User: The target is a polymerase nucleotidyl transferase domain-containing protein, possibly just one domain of it.

Target sequence: MNKKNKPGHKQIIQRIVEKIKNNYNPEKIILFGSYAWGNPTKDSDIDLFIVKDTDEKPGDRQISVREILDEENALFALEPLIYTPEETEKRLKLGDGFIKKIFDKGVVVYG

Starting nanobody, numbered sequentially along the chain: QVQLVESGGGLVQPGRSLRLSCAASGYTLSGLVVAWYRQAPGKQRELVASIRANGRIYYADSVKGRFTISRDNGKNTVYLQMNSLKPEDTAVYYCNVPWDDYWGQGTQVTVSS

The predicted pose of the binder on its target:
């Protein structure tokens, strides 16, 4: 039995971040969406924006990250979004409101 | 006070079945992720199965096709039906609500001739 009063999602998110940091070696990880700027429910996606300097195609980036997170994928709704630094800069220069909001309102959890 | 109580464990011969129950009190399981873990002596605790709020189910490869997780929200209970049990399934089985880090006390399953 456990009497913890604080939500466990901070600990879970930190564990996920540590796994990605240690096994994918990204440049930056930003938490966005409900867990960053909204009122998350227990069914809410954990939305992570990951900046990784890589030659992998976008679909392969997803596979790489999800393989690292095998147990967490089984337990939680994870939605990683992985861009290179160049892709990120390009979207910001184009005025991409979604990417801009991630950088303006998201919570940098690594980098 | 929140409690998760596992039951249904026991000693059975290989090839037999058991049904584990995880009943919650002081806490509603409906709409939550519920997971079954197991821990054999000298081994790390491993995820066996989970059922998410949207009904999505996960099974570890070692139990796929033999174990079935299900949920009865009317009884506030999650079940693990374990068929074709093997000696390798011997472990303490724990019910867990990952988001709130609640764990039951465990129920022993022993599969032996």
């Amino acid at each position: 039995m456990n009497k913890k009063n604080k939500p466990g999602h901070k600990q879970i998110i930190q564990r996920i971040v540590e796994k990605i940091k240690n096994n994918y070696n990204p440049e930056k990880i930003i938490l966005f969406g409900s867990y960053a700027w909204g009122n998350p429910t227990k069914d809410s996606d954990i939305d992570l924006f990951i900046v990784k300097d890589t030659d992998e195609k976008p679909g392969d980036r997803q596979i790489s990250v999800r393989e690292i997170l095998d147990e967490e994928n089984a337990l939680f709704a994870l939605e990683p979004l992985i861009y290179t630094p160049e892709e990120t800069e390009k979207r910001l220069k184009l005025g991409d409101g979604f990417i801009k909001k991630i950088f303006d309102k998201g919570v940098v959890v690594y980098g | 006070q929140v409690q998760l109580v596992e039951s249904g464990g026991g000693l059975v011969q290989p090839g037999r079945s058991l049904r584990l129950s995880c009943a919650a009190s002081g806490y509603t399981l409906s709409g939550l992720v519920v997971a079954w873990y197991r821990q054999a002596p000298g081994k790390q605790r491993e995820l066996v199965a989970s059922i998410r709020a949207n009904g999505r189910i996960y099974y570890a490869d070692s139990v796929k096709g033999r174990f079935t997780i299900s949920r009865d929200n009317g009884k506030n209970t999650v079940y693990l039906q374990m068929n074709s049990l093997k000696p390798e399934d011997t472990a303490v089985y724990y019910c867990n609500v990952p988001w709130d880090d609640y764990w039951g006390q465990g129920t022993q399953v022993t599969v032996s001739s």

All structures and binding outcomes here are predictions, with no affinity measurements behind them.

What does Y58→F/D101→V do to the nanobody?

Reply: It is predicted to bind worse. CDR2 loses a hydroxyl and CDR3 a negative charge, but neither this variant nor the start docks reliably, so contacts cannot explain the difference. The start remains the reference, the best design so far.

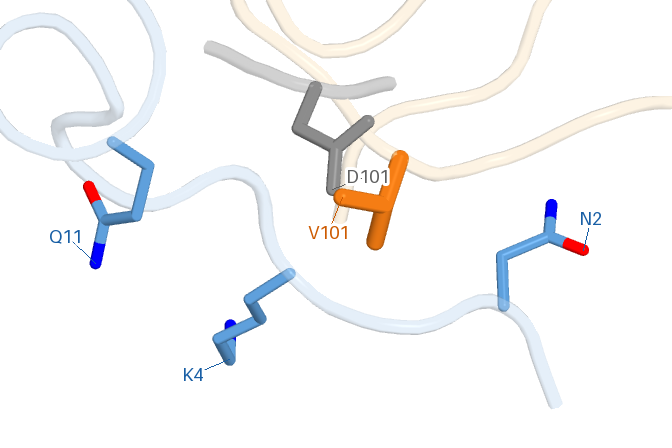
D101→V near target N2, K4 and Q11, with the old side chain gray, the new one orange and target residues blue. In every panel, a dashed line is a polar contact in that particular model; the description keeps to bonds found in a majority of the models.

User: What about P98→G/W99→L/D100→Q in CDR3?

Reply: The calculation disfavors it. Glycine generally loosens a loop and leucine offers less surface than tryptophan, but with the placement still uncertain, neither can be blamed.

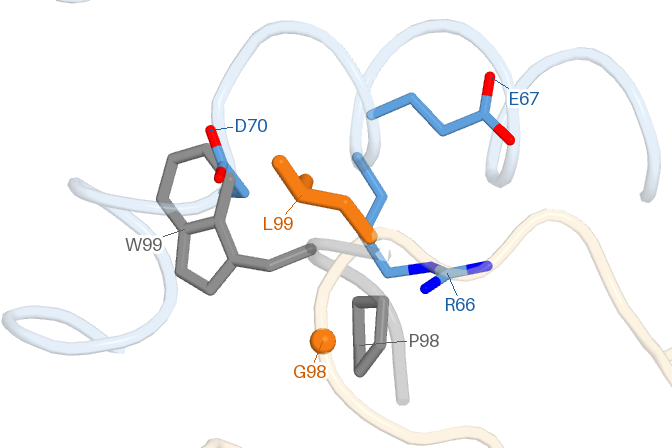
W99→L and P98→G with target R66, E67 and D70, the old binder overlaid on the new pose.

User: And V33→W/D101→K?

Reply: Computed binding goes down. Adding bulk to CDR1 and reversing a CDR3 charge yields no dependable interface to interpret.

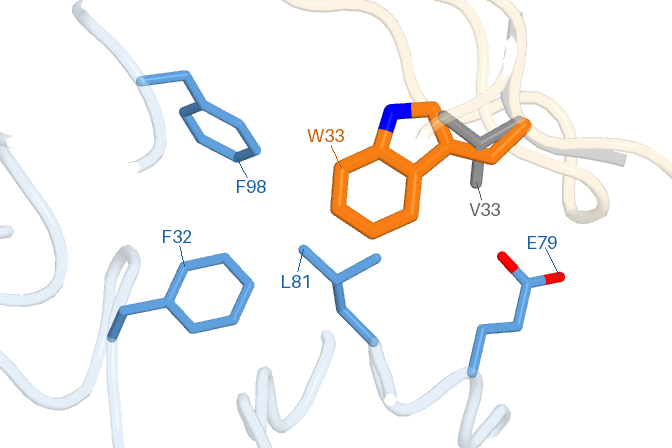
V33→W with target F32, E79, L81 and F98, the old binder overlaid on the new pose.

User: How does V33→T/A53→S/W99→A fare?

Reply: It is expected to hurt. CDR1 and CDR2 each gain a hydroxyl while CDR3 loses a large aromatic side chain. The docking stays unresolved, and the effects cannot be separated.

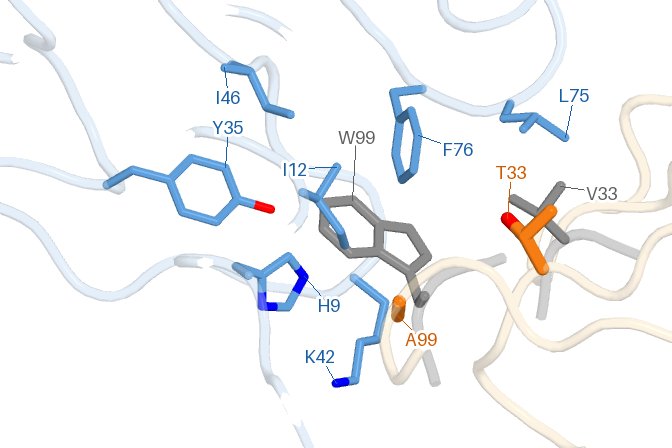
W99→A and V33→T with target H9, Y35, K42, L75 and F76.

User: What happens with D100→N/Y102→A?

Reply: Computed binding is essentially unchanged, and the start stays the reference. Removing a charge and a ring from CDR3 reveals little while neither design has a settled position on the target.

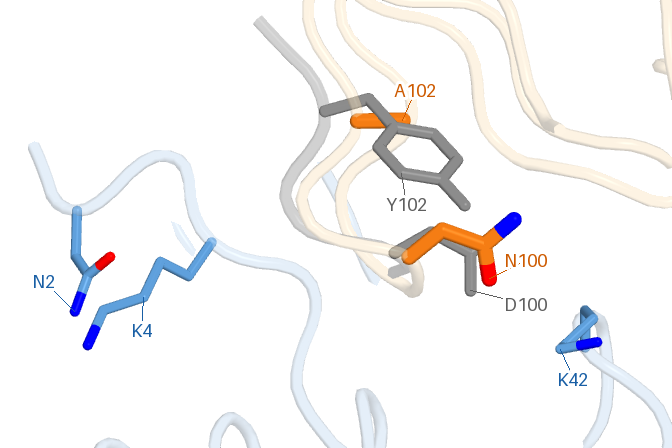
D100→N and Y102→A with target N2, K4 and K42.

User: And L32→Y/V33→T/W99→Y?

Reply: This variant is predicted to bind worse. It puts hydroxyl-bearing side chains into CDR1 and CDR3, but there are no trustworthy contacts to say why it falls behind.

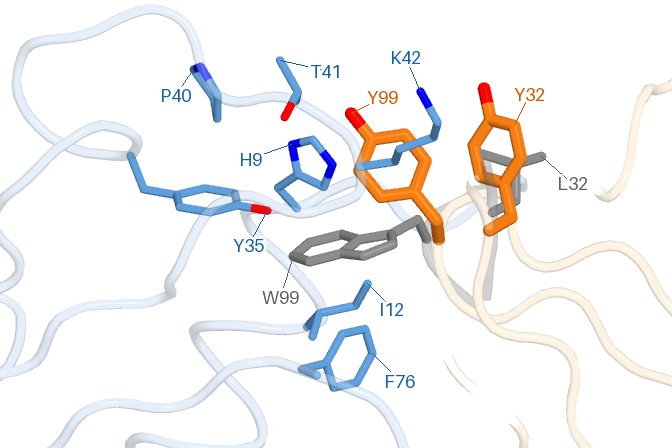
W99→Y and L32→Y with target H9, P40, T41, K42 and F76.

User: What about W99→Y/D100→V?

Reply: The pair is disfavored by the calculation. Tyrosine at 99, now beside a hydrophobic residue instead of an acid, still leaves the binding mode undefined.

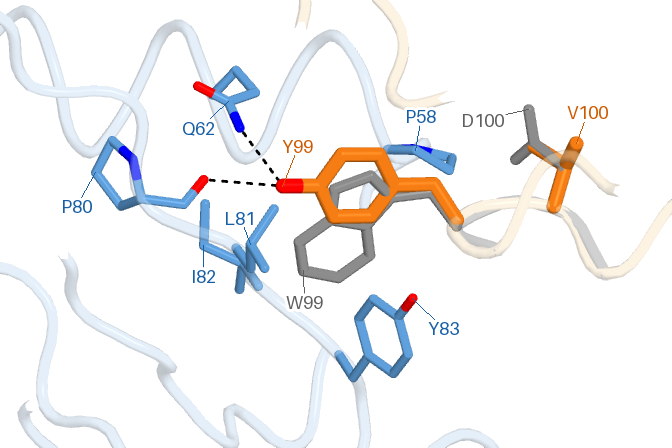
W99→Y and D100→V with target P58, Q62, L81 and Y83, the old binder overlaid on the new pose.

User: What does N54→D/R56→Y/W99→Y do?

Reply: Computed binding goes up sharply, and this becomes the reference. A credible pose appears, with the nanobody's Y99 resting against target T41 and K42. In CDR2, Y56 only grazes target N73 and A74, and D54 makes no lasting contact.

Tyrosine at 99 did not rescue the earlier variants that carried it, so it cannot take sole credit. The CDR2 replacements make that loop more negative, which might suit a target face bearing lysines, but that is an inference.

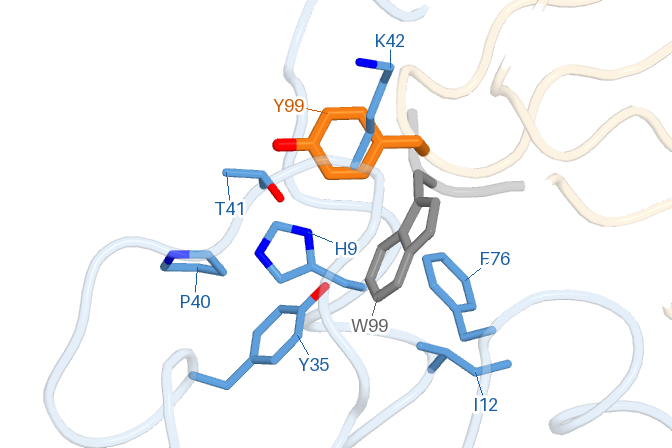
W99→Y with target H9, Y35, P40, T41, K42 and F76.

User: On that reference, what about L32→Y/P98→V?

Reply: It is predicted to bind much better, and both replacements carry forward. In CDR1, Y32 lies against target K42, as the leucine did. In CDR3, V98 takes over the proline's contact with target L75 and F76. Elsewhere, the nanobody's D100 gains a salt bridge to target K6.

An aromatic ring is a good partner for lysine's long side chain, and valine stays hydrophobic while lifting proline's backbone constraint, perhaps letting D100 reach its partner. The variant does not show which replacement matters more.

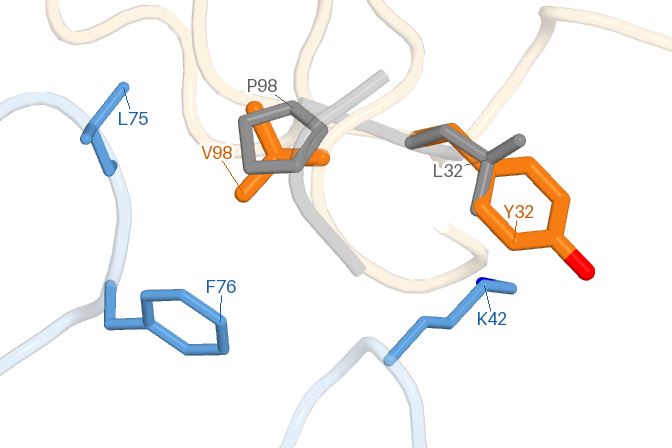
P98→V and L32→Y with target K42, L75 and F76.

User: And V98→P/Y99→A?

Reply: The calculation disfavors it, so the reference stands. The restored proline still touches target L75 and F76. In the reference, Y99 sits against target H9, T41 and K42, and hydrogen-bonds to the P40 backbone and, through its own backbone, to H9.

Alanine instead touches target H9 and F76 and forms a backbone-to-backbone hydrogen bond with G8, while the nanobody's D100 now packs against target K6. Losing the tyrosine's reach to target P40 through K42 plausibly costs something, though the proline may contribute.

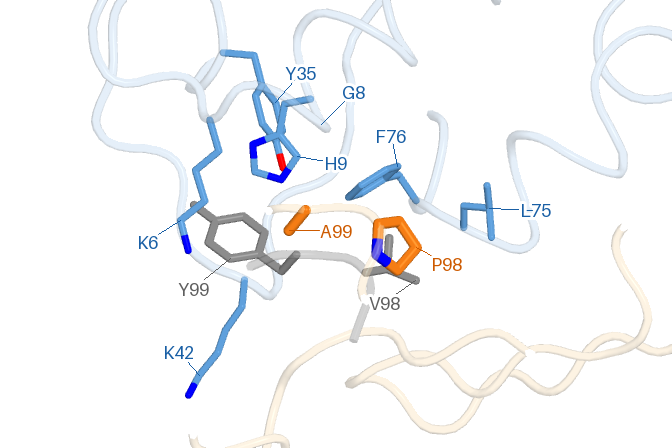
Y99→A and V98→P with target G8, H9, K42, L75 and F76.

User: How about A35→R/R52→Y?

Reply: Computed binding drops steeply, and the pose is no longer reliable. In the reference, A35 in CDR1 just brushes target L75, while R52 in CDR2 hydrogen-bonds to the target's N73 backbone and lies along A74 and A77. A long, charged residue at 35 may fit poorly beside that leucine, and tyrosine at 52 may be unable to reproduce arginine's flexible reach.

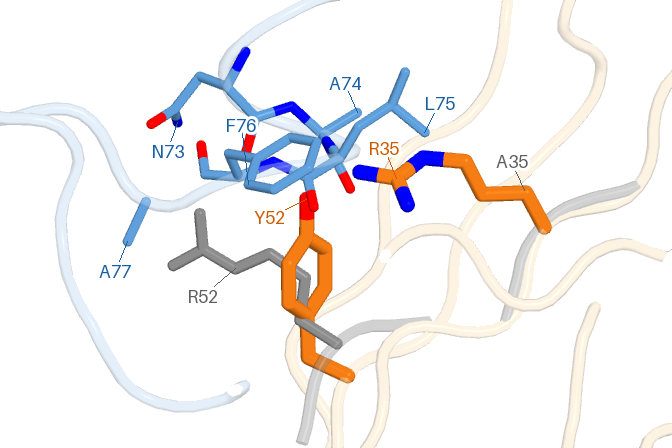
R52→Y and A35→R with target N73, A74, L75 and A77, the variant overlaid on the earlier pose.

User: What about S50→H/Y99→V?

Reply: It is expected to hurt badly, with no dependable docking left. The nanobody's S50, in CDR2, had hydrogen-bonded to the target's A74 backbone, where histidine may be too bulky. Valine at 99 has neither the ring that met target H9, T41 and K42 nor a hydroxyl for the P40 backbone. Either loss could be responsible.

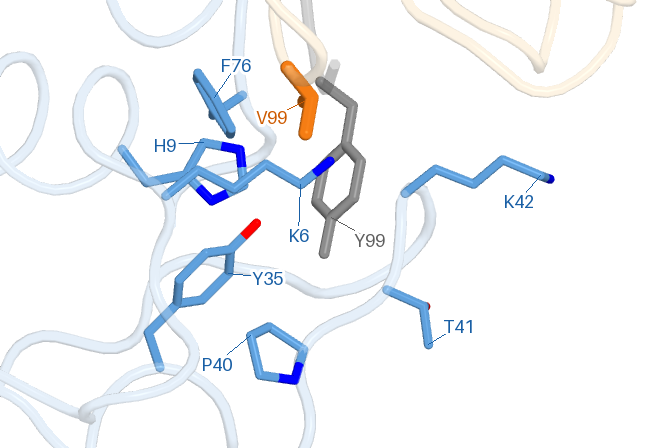
Y99→V with target H9, P40, T41 and K42, the variant overlaid on the earlier pose.

User: And Y58→F/D100→H?

Reply: This one is predicted to bind much worse. The nanobody's F58 keeps the tyrosine's contacts with target D70, E71 and A74. H100, however, only skims target N5 and K6, where aspartate made a salt bridge to K6, and the neighboring Y99 loses its backbone hydrogen bond to target H9. These changes point toward the lost acid, although the missing hydroxyl at 58 is not tested alone.

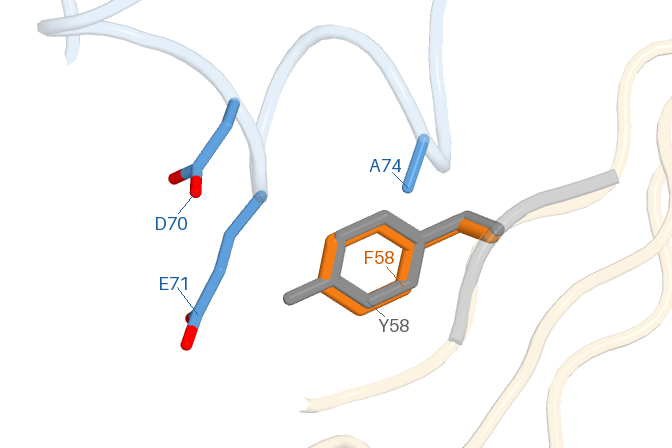
Y58→F with target D70, E71 and A74.

User: What does R52→W/Y58→L do?

Reply: The calculation strongly disfavors it, and the nanobody no longer settles convincingly on the target. CDR2 gives up both the arginine that bonded to the target's N73 backbone and the ring that covered target D70, E71 and A74. Both aromatic replacements at 52 accompany large predicted losses, suggesting a need for arginine, though each comes with another change.

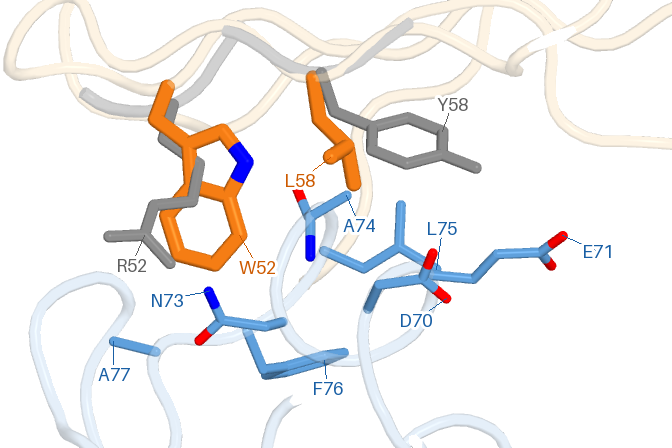
R52→W and Y58→L with target D70, E71, N73, A74 and A77, the variant overlaid on the earlier pose.

User: What about V33→T/A53→S?

Reply: Computed binding goes up, making this the reference. The nanobody's T33, similar in shape to valine, keeps the contact with target L75. A53 had no consistent partner, whereas S53 hydrogen-bonds to target D43 and the K42 backbone. The nanobody's R52 also gains contact with target L75.

The serine's new bonds are the likeliest explanation, though it is not isolated. This pair was disfavored when combined with W99→A on the starting design, so its value seems to depend on the surrounding residues.

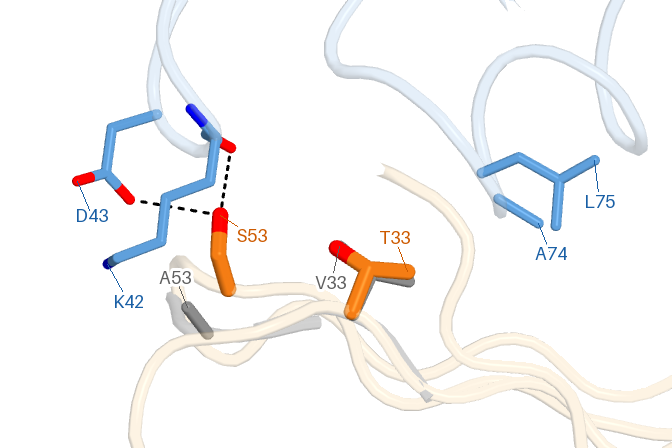
V33→T and A53→S with target K42, D43, A74 and L75.

User: And Y56→M/Y58→R/Y99→S?

Reply: It is expected to hurt severely, and the pose becomes uncertain. In the reference, Y56 only brushes target N73, but Y58 rests on target D70 and A74. Y99 contacts target K6, H9, T41 and K42 and hydrogen-bonds to H9 and the P40 backbone. Serine retains a hydroxyl without the ring's length or surface. Losing the rings at 58 and 99 probably matters most.

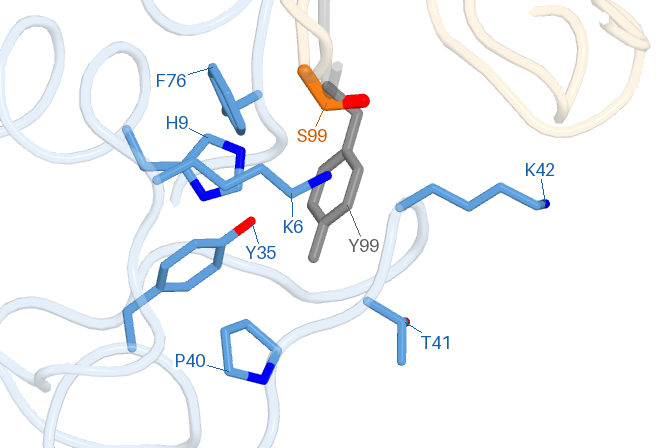
Y99→S with target K6, H9, P40, T41 and K42, the variant overlaid on the earlier pose.

User: Which design comes out best, and what does this target want?

Reply: The best carries L32→Y/V33→T/A53→S/N54→D/R56→Y/P98→V/W99→Y. It is predicted to bind far better than the start, with a confidently modelled interface.

Final sequence: QVQLVESGGGLVQPGRSLRLSCAASGYTLSGYTVAWYRQAPGKQRELVASIRSDGYIYYADSVKGRFTISRDNGKNTVYLQMNSLKPEDTAVYYCNVVYDDYWGQGTQVTVSS

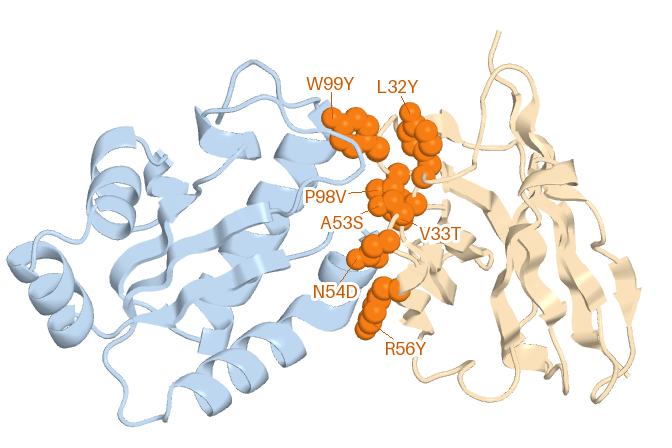
The whole final complex, with the target pale blue, the binder pale orange and side chains that differ from the start as orange spheres.

The predictions favor a nanobody that joins two patches. Around target K6, H9 and P40 through D43, they favor tyrosine at 99 for packing and hydrogen bonding, aspartate at 100 to pair with target K6, tyrosine at 32 against target K42, and a small hydroxyl side chain at 53 for target K42 and D43. The backbone of the nanobody's G31 also bonds to target K42.

Along target D70 through A77, they favor compact V98 and T33, with framework L47, around target L75. The nanobody's S50 and R52 supply hydrogen bonds to the target backbone, and Y58 covers target D70 and A74. D54 and Y56 belong to the favored design but contribute little direct contact.

The calculations discourage shrinking Y99, removing the acid at 100, replacing Y58 with a nonaromatic residue, putting rings at 52, and adding bulk at 35 or 50. Each warning is an inference from variants with several replacements.